Designing a minibinder against uridine phosphorylase

The surface we are covering on uridine phosphorylase, from the Terrabacteria group, runs from a helical patch of hydrophobic and basic side chains, past some strand residues, to loops bearing aromatic and acidic groups. A 79-residue minibinder lays two helices across it. Nothing here comes from an assay: every structure and every effect on binding is computed.

The target sequence: MSKTPTPHINAKKEDIAKIVLMPGDPLRAKKIAEVYLENVKLVNEVRNMFIYTGTYKGIEVTIAGSGMGCPSIGIYSYELFKFYDVDYIIRVGSGGSYNENINVYDIYNVKEAFGESNYAKIAANIDSNIIESGQDLFNKIEMVAANKGIKTHKGRCHSSDVFYRYDDSMNFAKQNKLDVVEMESYALFANAIVTNKQAACLLTISDSFITNEATTAEERQNNFMQMIELALDTALELK

The starting binder: NRKEILREIFDVEYMIDNVERQLDAVEVRLDRAKRSGDGSEENRELIEFLERRYERLERRLERLQERLRELERELEAAR

Computed backbone of the complex, before any changes:
Amino acid sequence: MSKTPTPHINAKKEDIAKIVLMPGDPLRAKKIAEVYLENVKLVNEVRNMFIYTGTYKGIEVTIAGSGMGCPSIGIYSYELFKFYDVDYIIRVGSGGSYNENINVYDIYNVKEAFGESNYAKIAANIDSNIIESGQDLFNKIEMVAANKGIKTHKGRCHSSDVFYRYDDSMNFAKQNKLDVVEMESYALFANAIVTNKQAACLLTISDSFITNEATTAEERQNNFMQMIELALDTALELK
Amino acid sequence: NRKEILREIFDVEYMIDNVERQLDAVEVRLDRAKRSGDGSEENRELIEFLERRYERLERRLERLQERLRELERELEAAR
């Protein structure tokens, strides 16, 4: 039995698609919907966490802001998975690179998330700092990327709880084999597991902690657009 | 074609936002390293690393801002 509307999402159940893309910034959700979807409807404004539903090449897709950090995405992704019966959530965001072979503007597909909190234990009864993405969804994304000729990196992502860290996290990253860092994937993946659903996380790399980034023609590639198109074209293959 | 220009503007704006956030983070870390530093080689290396990152991020921001202005002119020229 699903309860909708939920405390943080005041949408009719039929207005939320089974496939959701989640940027962090709700205003970015608006822009993604406006640029890529047709017949767009604003379906949530509660706490300014804007959610939009429209169509992409004939299928229904929802673009939902998540906010920053595990607590925020934890609330929204759980309500979407559990109460709105969403099947797939693809986080679309940005991250920093710890790896000299993963450059600014590259696209990263998070295979597993390394968390720094007890979120997975409390929310999902999982005793692990490492939570895998939805493996079927992860593989579908890689298949679509290959078909589109889009290069991706993949591996373990640091899901950090702190943006303004006191320490230098490079030693921590090396010890734990962390390629990149963002702030939401650990909670998202844990929620997908406890609700028996699938989640993935795609990142465009916005910074590097280890090496000089070359100022090349690659800096002018629209890799965020490619990441969004990859996520949307993957949605076509999930129906 | 107007739609394609809008997509490029969206991409550039996204990258500008991210670079500005990273500049803020580097400033905070640099200030902290300079004020609480112990004169160690490790602390000096951190300061030099952060100063180089700051310069690179500033140059990237300038290039992105210039690209944004170019795209905005193209958008205005496209009916």

Each design edits the best binder so far, which we call the parent.

We begin with Glu8 to Ser and Phe10 to Glu, in the binder's first helix. Glu8 has no steady partner, while Phe10 rests against target Arg28, Lys31, Ile32 and Phe224. Would binding remain the same? No, it is predicted to fall sharply, and no reliable pose emerges. A charge beside Ile32 and Phe224 is the likely trouble, though the edits are not separated.

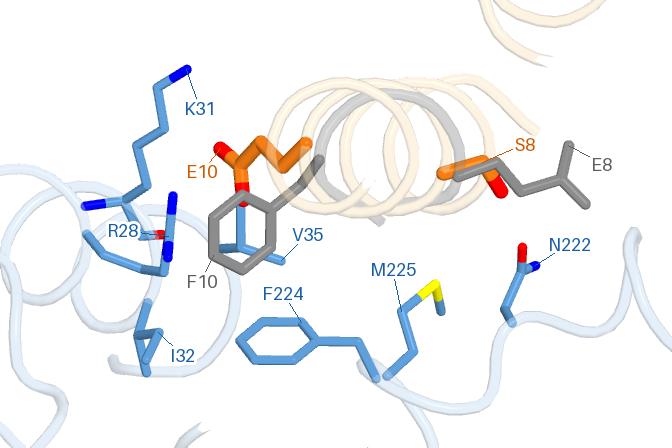
Phe10 to Glu and Glu8 to Ser, overlaid on the parent's pose, with old side chains gray, new ones orange and target residues, including Ile32 and Phe224, blue. These views use one predicted model apiece and draw its polar contacts as dashes; the description keeps to bonds found in a majority of the models.

In the second helix, Arg63 forms a salt bridge with target Glu219. Does Arg63 to Leu make a better binder? No, the two are predicted to be on par, and the parent stays. Leucine only grazes target Arg220, so the bridge seems dispensable.

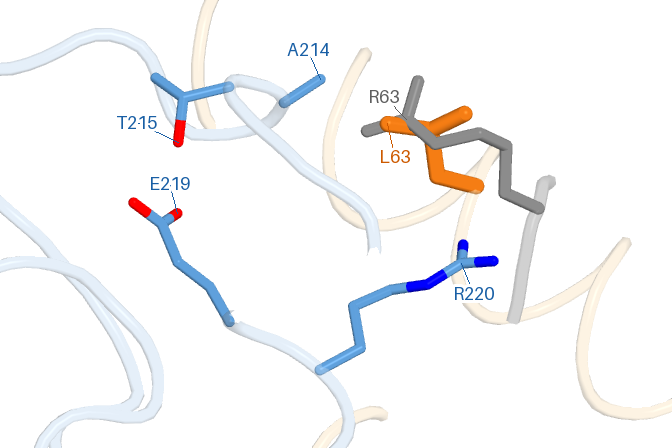
Arg63 to Leu, near target Glu219 and Arg220.

Now take Phe10 to Met, on that helical patch, with Met15 to Asn, where methionine touches target Tyr105 and Ser206. Do these edits loosen the hold? No, the predicted hold becomes far firmer, and this design becomes the parent. Met10 gives up target Arg28 but reaches Val35 and Tyr36, perhaps because a flexible chain fits the patch better than a ring. Asn15 hydrogen-bonds to target Asn223, whose backbone also gains a bond from binder Asp11. Neither edit can claim the credit alone.

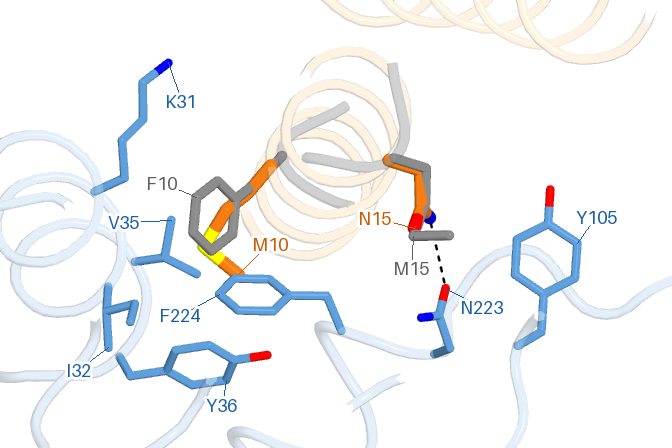
Phe10 to Met and Met15 to Asn, with target Val35, Tyr36, Tyr105 and Asn223.

In the second helix, Arg53 pairs with target Asp207 and leans on Phe209, while Arg60 engages target Val104, Glu213 and the Ser206 backbone. With Arg53 to Lys and Arg60 to Pro, is the complex more or less stable? Less stable, by prediction. Lys53 keeps the salt bridge and bonds to the target's Ser208 backbone, but Pro60 holds nothing. Proline also disrupts helices, making it the likelier culprit.

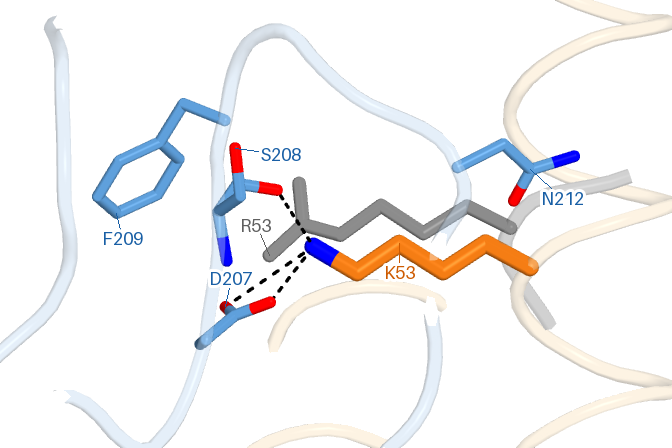
Arg53 to Lys, with target Asp207, Ser208 and Phe209.

Binder Leu6 only brushes target Val35, and binder Glu13 forms a salt bridge with target Lys31. Would Leu6 to Tyr with Glu13 to Gln bind any differently? Yes, far more weakly in the model. Tyr6 settles against Val35, but Gln13 hardly reaches Lys31, and binder Met10 loses target Ile32. The missing charge pair may matter, as may the added bulk.

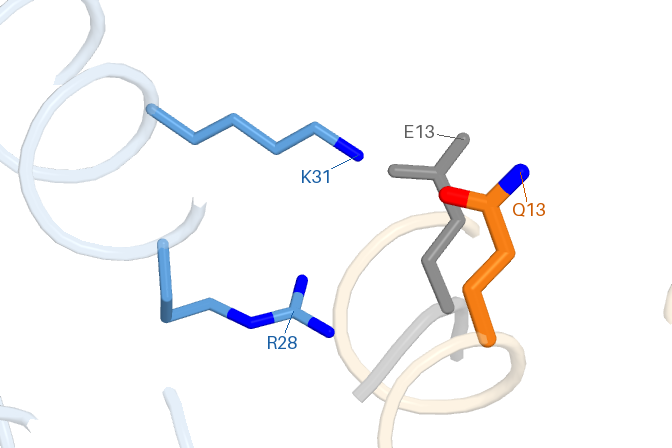
Glu13 to Gln, with target Arg28 and Lys31.

Next come Arg7 to Glu and Arg53 to Tyr. Arg7 lies across target Val35, Tyr36 and Met225, and Arg53 pairs with target Asp207. Does binding get worse or better? Much worse, the model predicts. Glu7 loses Tyr36, and Tyr53 offers Asp207 only a hydrogen bond. Shorter reach at one site and lost charge at the other could both contribute.

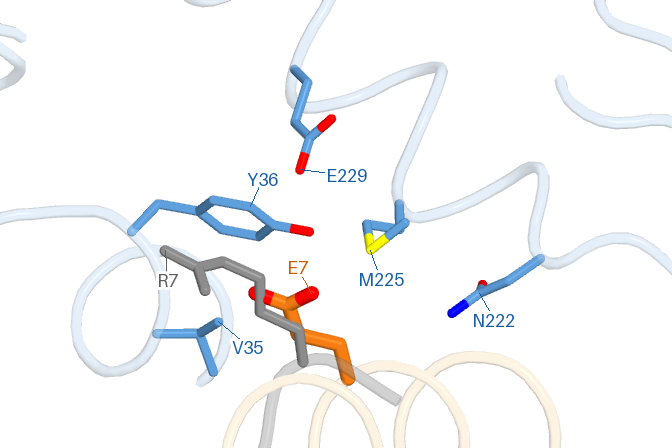
Arg7 to Glu, with target Val35, Tyr36 and Met225.

Glu13 to Phe and Arg53 to Gln replace the partners of target Lys31 and Asp207. If these were the only differences, would binding hold steady? No, predicted binding decreases. The pose shifts, with Phe13 against Lys31 and Gln53 just skimming target Ala214 and Thr215. The two salt bridges may help keep the binder in register.

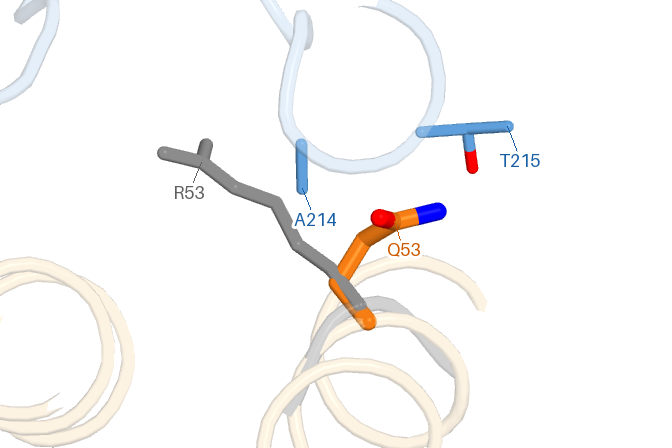
Arg53 to Gln, with the parent laid onto the new pose near target Ala214 and Thr215.

Consider Leu6 to Phe, at the fringe of target Val35, with Asn18 to His, where asparagine bonds to target Ser94 and touches Ser206. Is this the better binder? No, it is predicted to be far poorer. Both new residues keep the old contacts, which leaves the result largely unexplained, although binder Arg7 and Met10 lose target Tyr36 and Ile32, respectively.

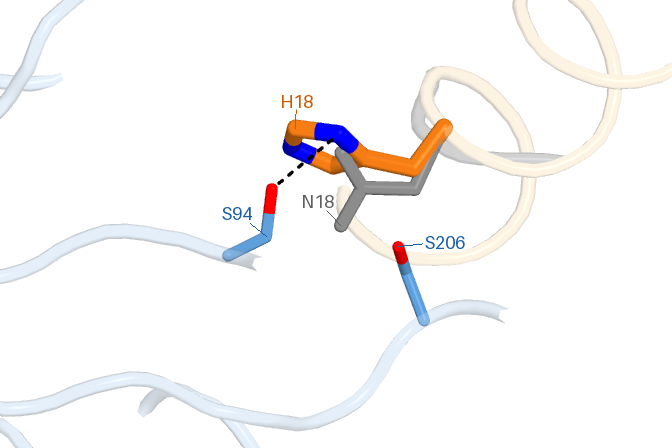
Asn18 to His, with target Ser94 and Ser206.

Binder Asn15 touches target Tyr105 and bonds to Asn223. Does Asn15 to Phe weaken the hold? No, the computed hold is about the same, and we keep asparagine. The ring lies against target Tyr105, Thr204 and Phe224, so packing may make up for the lost hydrogen bond.

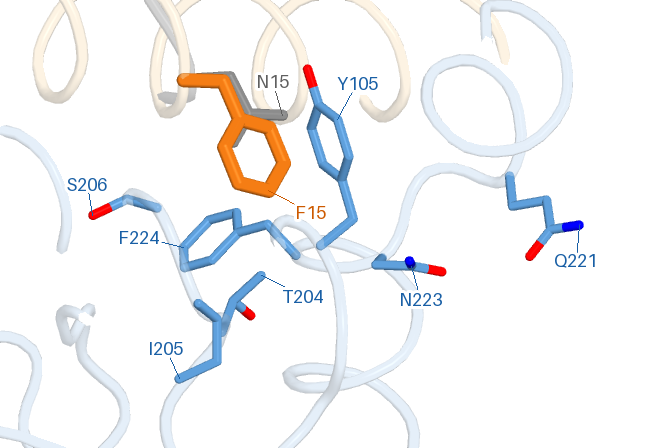
Asn15 to Phe, with target Tyr105, Thr204, Asn223 and Phe224.

Late in the first helix, Arg32 bonds to the backbone of target Arg165 and Tyr166 and rests on that tyrosine. Would Arg32 to Trp make the complex more or less stable? More stable, by prediction, and we have a new parent. Tryptophan drops the hydrogen bonds but stays on Tyr166, suggesting that a broad aromatic face suits this loop. Far away, binder Arg7 gains a bond to the target's Val35 backbone.

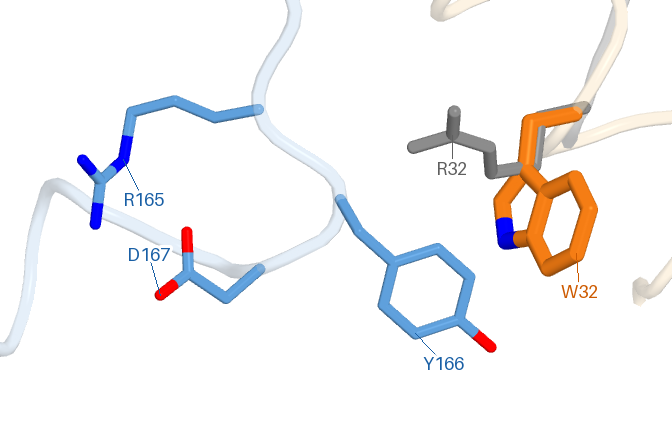
Arg32 to Trp, with target Arg165, Tyr166 and Asp167.

Now try Glu13 to Trp, at the bridge to target Lys31, and Val28 to Ile, where valine meets target Tyr164. Does this design bind any differently? Yes, it is expected to bind far more weakly. Ile28 keeps Tyr164, while Trp13 lies against target Arg28 and binder Asn18 loses its bond to target Ser94. Suspicion again falls on losing Glu13, though that edit is not isolated.

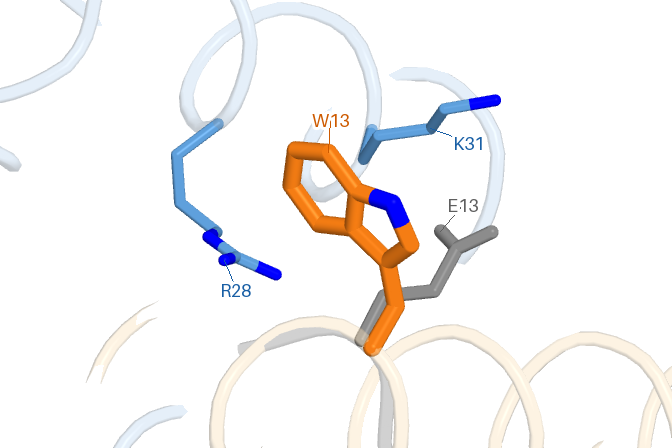
Glu13 to Trp, with target Arg28 and Lys31.

Asn15 to Lys and Arg53 to Tyr change the partners of target Asn223 and Asp207. Is binding better or worse? Far worse, in the prediction. The binder shifts, leaving Lys15 on target Asn222 and Tyr53 on target Glu213. Losing the positive charge beside Asp207 is plausibly part of the cost.

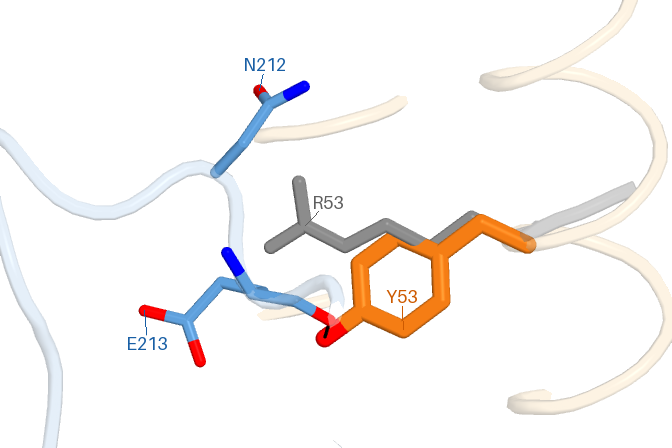
Arg53 to Tyr, with the parent laid onto the new pose near target Asn212 and Glu213.

Binder Asp11 hydrogen-bonds to the backbone of target Asn223, Phe224 and Met225. With Asp11 to Trp alone, would binding remain the same? No, predicted binding drops steeply. Tryptophan covers the same stretch but makes none of those bonds. A small carboxylate can accept bonds from backbone amides at the start of a helix, and that is probably what this site needs.

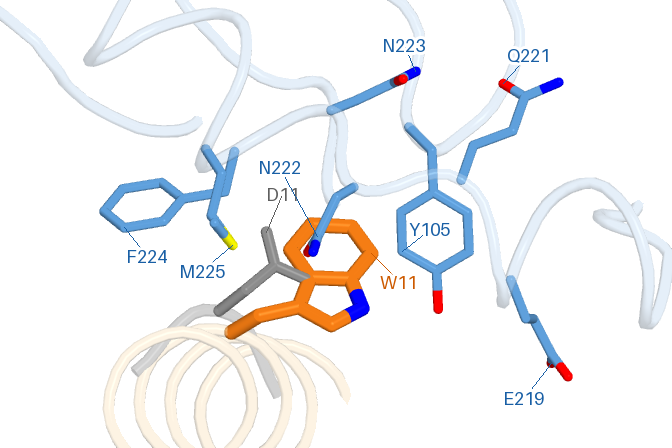
Asp11 to Trp, with target Asn222, Asn223, Phe224 and Met225.

Binder Met10 sits on the hydrophobic patch, while Tyr14 lies against target Arg28, Ser94 and Phe224 and bonds to Gly93, Ser94 and Thr204. Do Met10 to Gln and Tyr14 to Phe improve on the parent? No, they are predicted to be on par, so neither is kept. Gln10 draws back to target Lys31 and bonds to its backbone, and Phe14 keeps only the ring contacts. The ring may matter more than the hydroxyl, unless the edits offset each other.

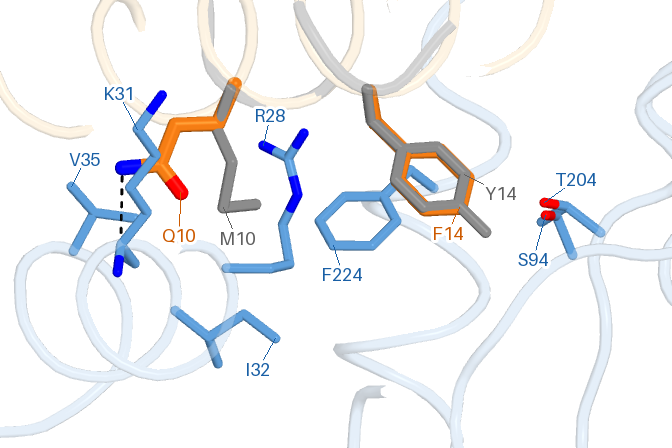
Met10 to Gln and Tyr14 to Phe, with target Lys31, Ser94, Thr204 and Phe224.

Binder Gln22 touches target Asp207, the salt-bridge partner of binder Arg53. Do Gln22 to Ile and Arg53 to Lys reduce the hold? No, the modelled hold becomes firmer, and both edits carry forward. Ile22 covers target Ser206 and Asp207, while Lys53 keeps the bridge and trades target Phe209 for a bond to the Ser208 backbone. Either could supply the gain, and proline now looks more clearly to blame when it accompanied this lysine.

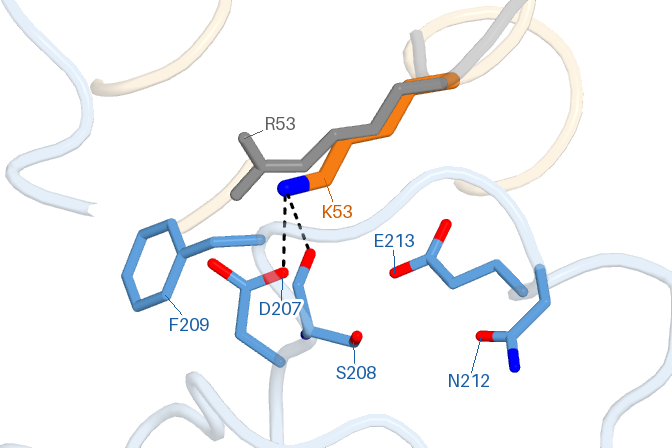
Arg53 to Lys, with target Asp207, Ser208 and Phe209.

Leu46, in the second helix, has no steady contact with the target. Would Leu46 to Lys make the complex more or less stable? About equally stable, by prediction, so the parent stays. Lysine finds no partner either, which probably explains the indifference.

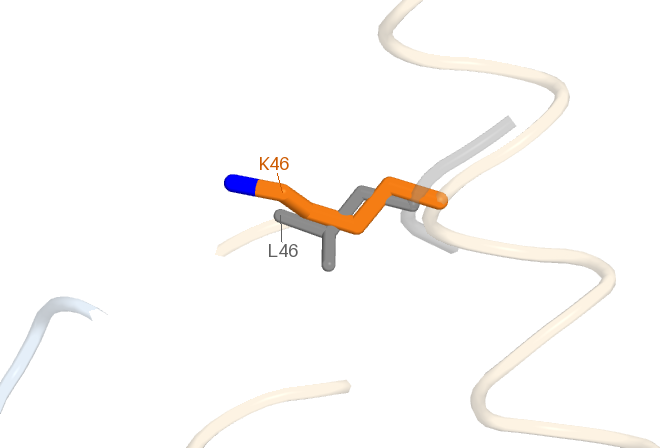
Leu46 to Lys, with no target residue close enough to draw.

The best design overall carries Phe10 to Met, Met15 to Asn, Gln22 to Ile, Arg32 to Trp and Arg53 to Lys. Its interface is modelled with confidence, and it is predicted to bind far better than the start.

Its sequence: NRKEILREIMDVEYNIDNVERILDAVEVRLDWAKRSGDGSEENRELIEFLERKYERLERRLERLQERLRELERELEAAR

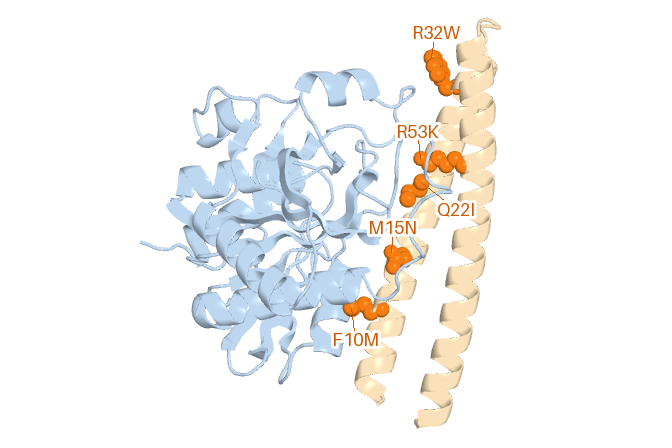
The final complex, with the target pale blue, the binder pale orange and side chains that differ from the start as orange spheres.

So what does this target want? On the evidence of single edits, the predictions favor aspartate at binder position 11, facing the target backbone from Asn223 to Met225, and tryptophan at 32, against target Tyr166. Paired edits suggest an acid at 13 for target Lys31, and a positive charge at 53 for target Asp207, best as lysine alongside isoleucine at 22. They also favor methionine at 10 with asparagine at 15, though other uncharged residues can serve, and support keeping Arg7, Asn18 and a ring at 14 in the binder. Positions 46 and 63 appear forgiving.

The predictions argue against tryptophan at 11 and, less certainly, against charges at 10 or 15, aromatic bulk at 6, proline at 60, and giving up the salt bridges at 13 and 53.